How do you grip a patch of protein that is both greasy and acidic? On our target, a NUDIX hydrolase from Clostridia, a short stretch of helix and loop sets alanine, methionine and leucine among carboxylates, which are costly to strip of water. Every structure and binding effect here is computed, and none is measured.

Here is the target: MIDKPFAGRVFTVEVHAVTLPDGQVSEREIVRHSGGACVLAIDADRRVAMVRQYRKALDRVMLEIPAGKLEPGEDPLDCARRELSEETGLTARCYQKLATLNPSPGYCSETLHLYLATDLTAGKAHLDQGEFLTCEWVPLDELLAMIDLDQIGDAKTLAALLTACRRIDQDPTLIRS

And here is the starting minibinder, our first lead: SAMSFREELAANSGLDSEAAVELMYKRLIELIVAGGSFSEEEREDLREILEFVKSMPEELFQGSKEIVIQIIERMLQ

This is the structural model for those sequences.
């Protein structure tokens, strides 16, 4: 039995009745989310394109990598390219998959596809109507110091910074062009 | 500007604790990025940051107070 007490623009809530191994019935509260793609874009000077975005769920501005929701049928890499361009105006010639994330698997179906983007060219940002964010370049070493000080609280951003650092350490030519 | 980091931190500590914490993090990040061999002036900045953090309430650091203290203590070794 699946109940659907809420269906919104961003996610749907489902309540599943499940039978446990001992025969007892329990409920599982599930958030259905279409998922997204995120991109860590880094230039030859080791600067990362970051956005600052107000997050109503936390009532604060958060420093994050560019990210957005998959459109129906959209390939995750195409989503990453689109969101990078829309939020920062950047185009990257090289993409490398860093990870596939499930940020909250205890209750949410969200899957995030995480990419490293290099060989960057600047252009104009094209924010959607109602989007208010700012873009800034931040040196990678500064972001890592922020991680050390527990100043990066966005999970996808933390994952991207750490996985990208491992890839760059293994092959420094990834960011030289 | 003639005001040193330590003078600016002291000025904000008495007036706006949140601004003082932001100033402290900014300086500490700069010192972490700079790395290893600190000048005497940089070491004095670290000592003042350490005293500031120890003197301030835990809620200003949102659970990170001990992390910050441990990092500074390692940097001063």

The binder has 77 residues, so any higher number belongs to the target. Its helix 2 lays Y25, L28, I29, I32 and V33 against the target between D141 and Q151. Binder S64, in a loop, and I67 and I71, on helix 4, meet target D148 through D150.

We begin with I29W/I67H. Binder I29 rests on target E142, A145 and M146, and I67 on D150. The change is predicted to hurt binding severely, and no reliable bound arrangement emerges. Tryptophan may be too bulky here, though the histidine could also be responsible.

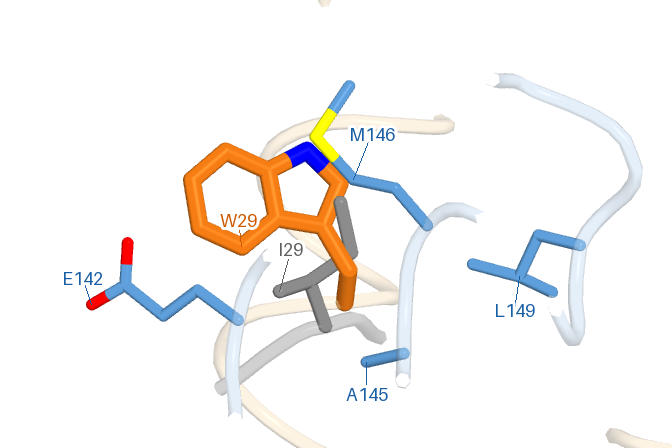
I29W beside target E142, A145, M146 and L149, with the old side chain gray, the new one orange and the target residues blue. In every panel, a dashed line is a polar contact in that particular model; a bond that most other predictions lack is treated as absent in the text.

Round two is V33A/E48N. V33 touches target D141 and E142, while E48, on helix 3, has no lasting contact. Judged against the current lead, the pair improves predicted binding, and we carry both forward. A33 keeps the same neighbors and N48 stays off the target. A smaller side chain may fit better against the carboxylates, but removing a negative charge could also help.

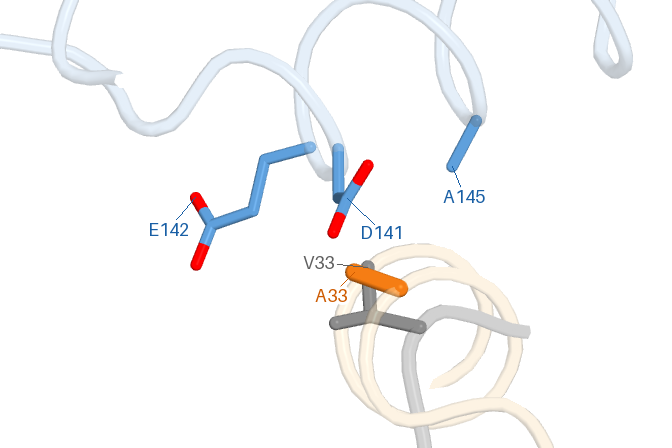
V33A with target D141, E142 and A145.

Next comes L28E/I67S, where L28 lies against target L149 and I67 now just grazes D148. The variant is modelled as sharply affinity-lowering, with no dependable placement on the target. A carboxylate probably suits neither the leucine nor its acidic surroundings, although we cannot separate that from the serine's effect.

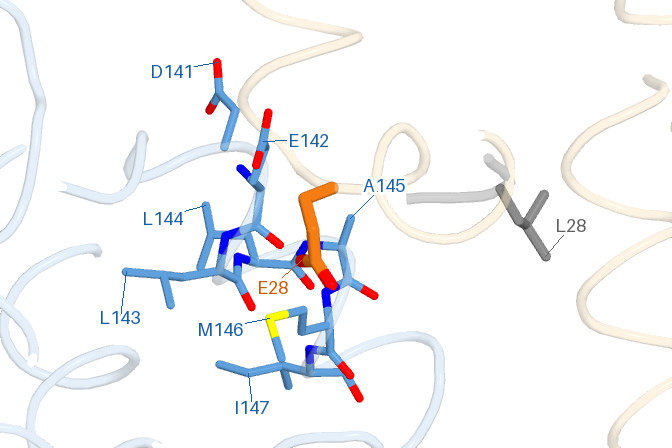
L28E, superimposed on the earlier design's pose, with target D141 through I147.

Round four, R6D/S17P, alters helices 1 and 2 at positions with no stable target contact. The prediction is a probable wash, so the current lead stands. Neither new residue engages the target either.

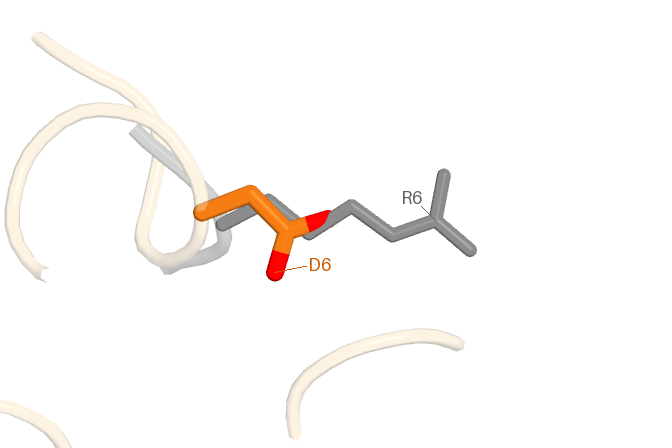
R6D, with no target residue near enough to draw.

Round five is A33K, at the alanine touching target D141 and E142. This change is computed to hurt binding badly, leaving no trustworthy complex. Lysine beside two acids sounds attractive, but the likely trouble is space: this position may lie too close to the target for a long side chain.

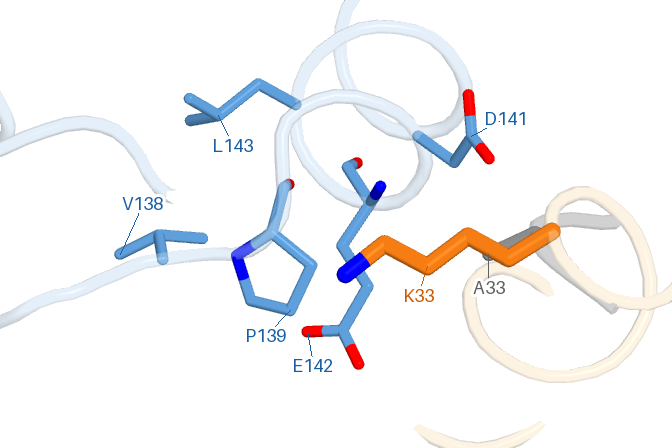
A33K, overlaid on the earlier design's pose, with target V138, P139, D141, E142 and L143.

Round six is E30K, at a helix 2 glutamate with no persistent target partner. Against the current lead, it confers improved binding in the prediction, and we keep it. K30 forms a salt bridge with target E142. The reversal plausibly trades repulsion for attraction at the rim, where lysine has room.

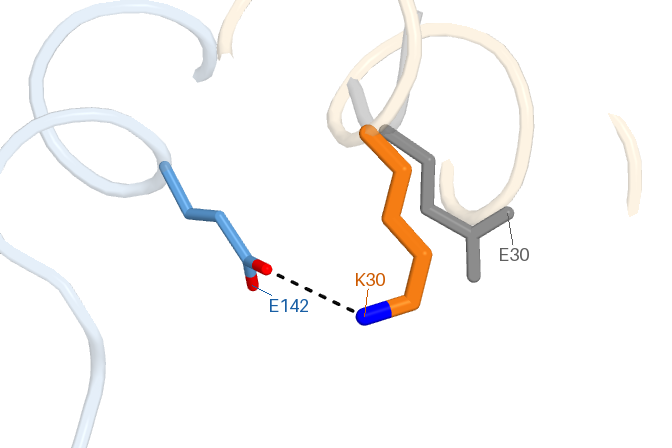
E30K with target E142.

Now consider Y25I/I32A/I67Y. Y25 covers target L149 and Q151, I32 covers A145 and L149, and I67 brushes D148. The variant is predicted to be strongly affinity-lowering. I25 retains only Q151, A32 scarcely reaches A145, and Y67 still only brushes D148. Although K30 settles against E142, uncovering L149 probably costs much more.

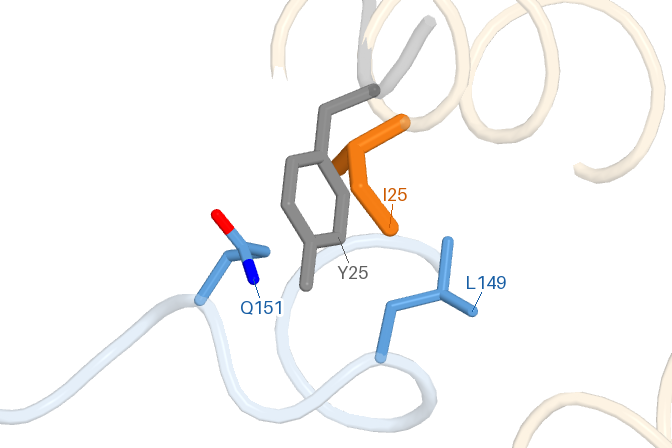
Y25I with target L149 and Q151.

Round eight brings L28I/A33G, with L28 on target L149 and A33 on D141 and E142. The computed verdict is a probable impairment. I28 still meets L149, but G33 hardly reaches the acids. Elsewhere, binder I32 loses L149, I29 picks it up, and K30 leans on E142. Glycine and a β-branched residue may unsettle the helix and shift its seating.

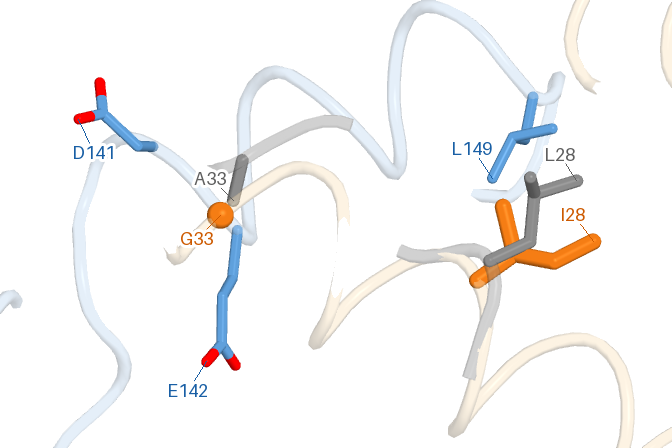
A33G and L28I with target D141, E142 and L149.

Round nine is Y25L/I29V/I32E. Y25 contacts target L149 and Q151; I29 contacts E142, A145 and M146; and I32 contacts A145 and L149. The change is expected to hurt binding greatly. L25 only skims Q151, V29 loses A145, and E32 keeps A145 but trades L149 for D148, a like charge. Binder V68 does reach L149, but thinner packing and repulsion seem to outweigh that.

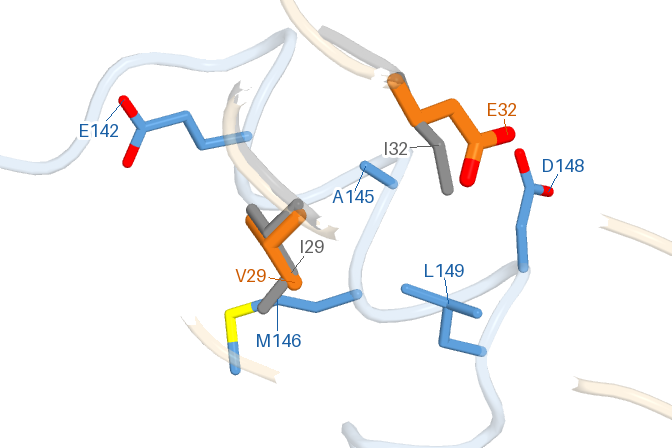
I29V and I32E with target E142, A145, M146, D148 and L149.

Round ten, Y25G, replaces the tyrosine lying across target L149 and Q151. Judged against the current lead, it confers greatly diminished predicted binding. G25 holds no lasting contact. This single substitution shows that the position matters, presumably through the surface the ring buries, and perhaps also because glycine loosens a helix.

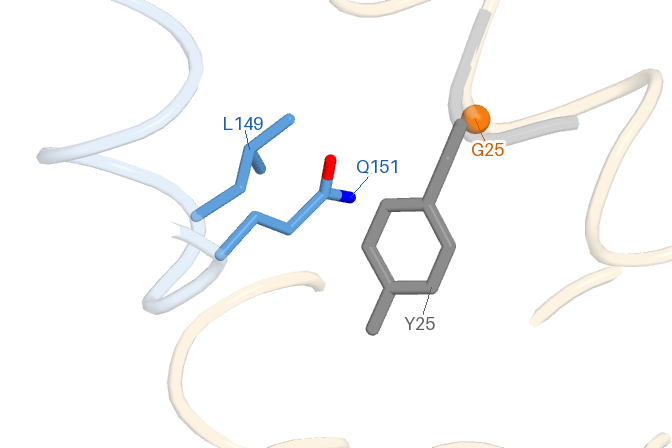
Y25G with target L149 and Q151.

Then we have L28G/I32L/I71K. L28 touches target L149, I32 touches A145 and L149, and I71 touches D148. The variant is modelled as affinity-preserving, and is not carried forward. G28 nearly loses L149, while L32 keeps both neighbors. K71 lies along D148 and L149 and forms a salt bridge to D148. Binder K30 also closes onto E142, and S64 and I67 onto D150. These gains may offset the missing leucine.

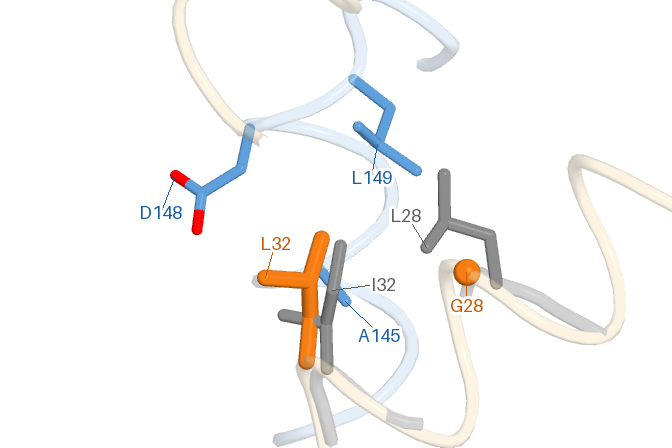
I32L and L28G with target A145, D148 and L149.

Round twelve is Y25R/I29T, replacing the ring over target L149 and Q151 and the isoleucine over E142, A145 and M146. The prediction is a probable impairment, and a large one. With no credible complex, we have no contacts to interpret. Making both positions more polar likely erodes the hydrophobic face, despite the added positive charge.

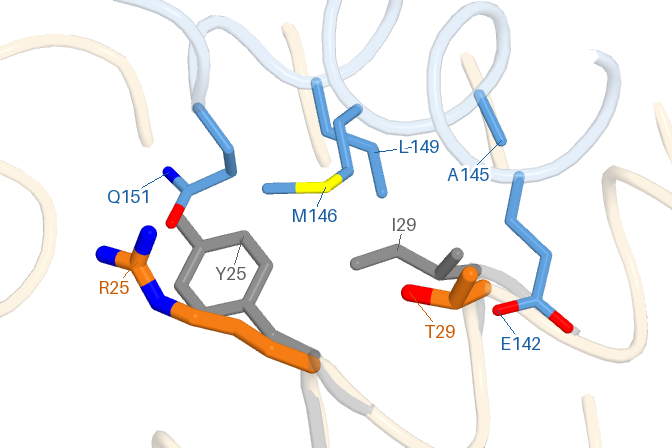
I29T and Y25R, placed on the earlier design's pose, with target E142, A145, M146, L149 and Q151.

Round thirteen combines L28W/A33K/V68F. L28 sits on target L149, A33 meets D141 and E142, and V68 grazes L149. The change is predicted to hurt binding severely, and the binder finds no convincing position. A33K was damaging by itself, so we learn little about the two aromatics.

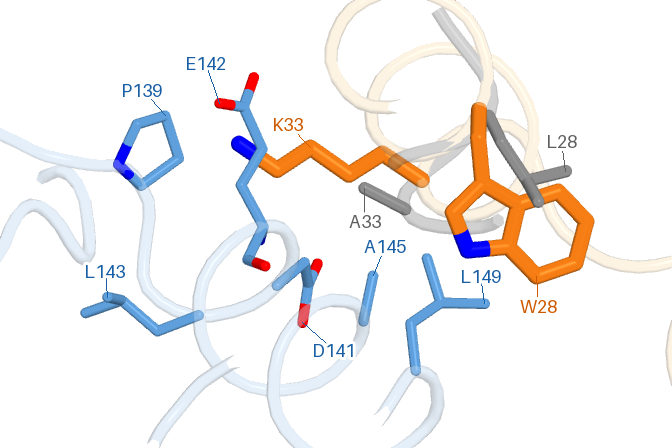
A33K and L28W, superimposed on the earlier design's pose, with target P139, D141, E142, L143, A145 and L149.

Round fourteen, G36K, changes a loop glycine that has no regular target contact. Compared with the current lead, computed binding is essentially unchanged, and we leave it behind. K36 finds no partner, suggesting that extra positive charge is not enough by itself.

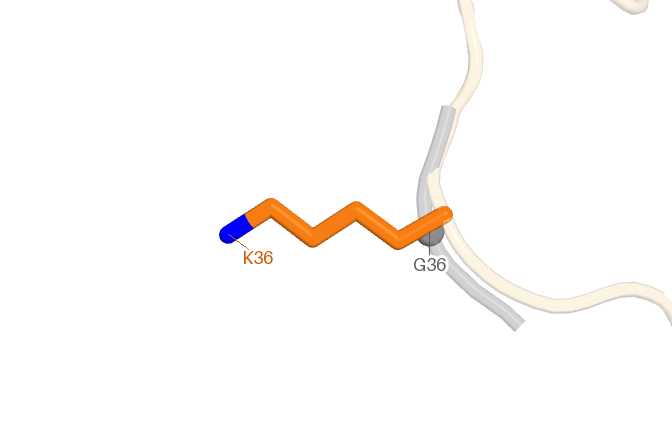
G36K, with no target residue within drawing distance.

Round fifteen is A20Q/S64K/I71K. A20 has no stable contact, S64 hydrogen-bonds to target D150, and I71 rests on D148. The variant is predicted to be affinity-enhancing and becomes the current lead. Q20 stays off the target, while K64 lies against D150 and hydrogen-bonds to its backbone. K71 spans D148 and L149, with a salt bridge to D148, and binder I67 gains L149 and D150. Lysine's greasy stem and charged tip plausibly suit this mixed surface, though no single substitution can claim the gain.

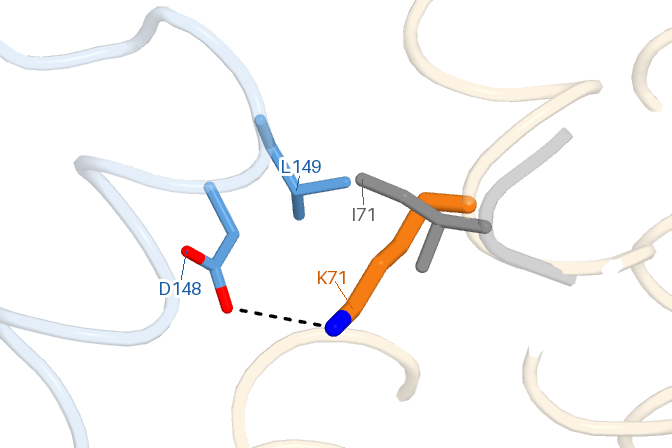
I71K with target D148 and L149.

Round sixteen, E40P, replaces a helix 3 glutamate that does not engage the target. The modelled result is a probable wash. P40 makes no lasting contact either, and the current lead stays.

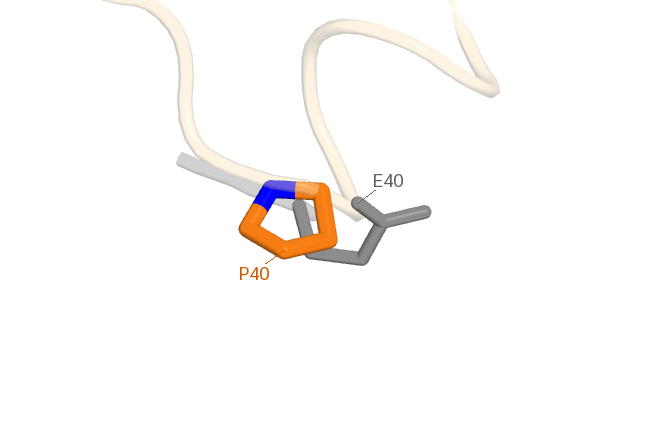
E40P, with no target residue close enough to show.

The best design overall therefore comes from round fifteen. It carries A20Q/E30K/V33A/E48N/S64K/I71K, has a confidently modelled interface, and is predicted to bind far better than the start.

Here is its sequence: SAMSFREELAANSGLDSEAQVELMYKRLIKLIAAGGSFSEEEREDLRNILEFVKSMPEELFQGKKEIVIQKIERMLQ

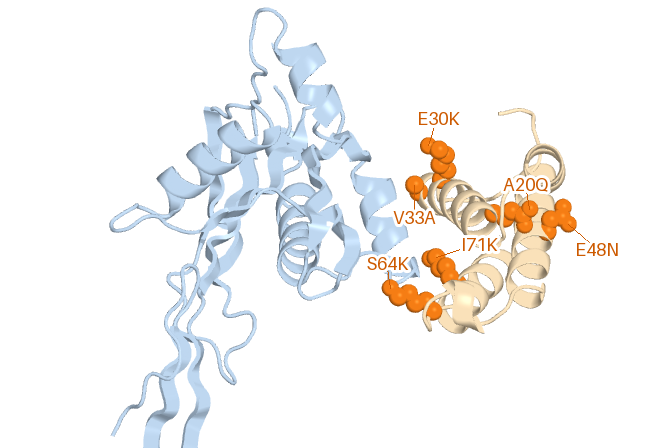
The whole final complex, with the target pale blue, the binder pale orange and the side chains that differ from the start as orange spheres.

So what does this target want? The predictions favor a hydrophobic center over target A145, M146 and L149, supplied by binder Y25, L28, I29 and I32, with I67 alongside. The clearest case is Y25, which covers L149 and hydrogen-bonds to Q151. Evidence for the others comes from combined substitutions, and one combination tolerates glycine at 28 and leucine at 32 when lysine is at 71. At binder position 33, the favored residue is small, with alanine in the best design.

Around that center, the predictions favor lysines that reach a specific partner: binder K30 with target E142 and, with shared credit, K71 with D148 and K64 with D150. They disfavor lysine at 33 and glycine at 25 and, less cleanly, acids at 28 or 32, tryptophan at 29 and glycine at 33. Keep the greasy patch covered, and place positive charge at the rim, where it has both room and a partner.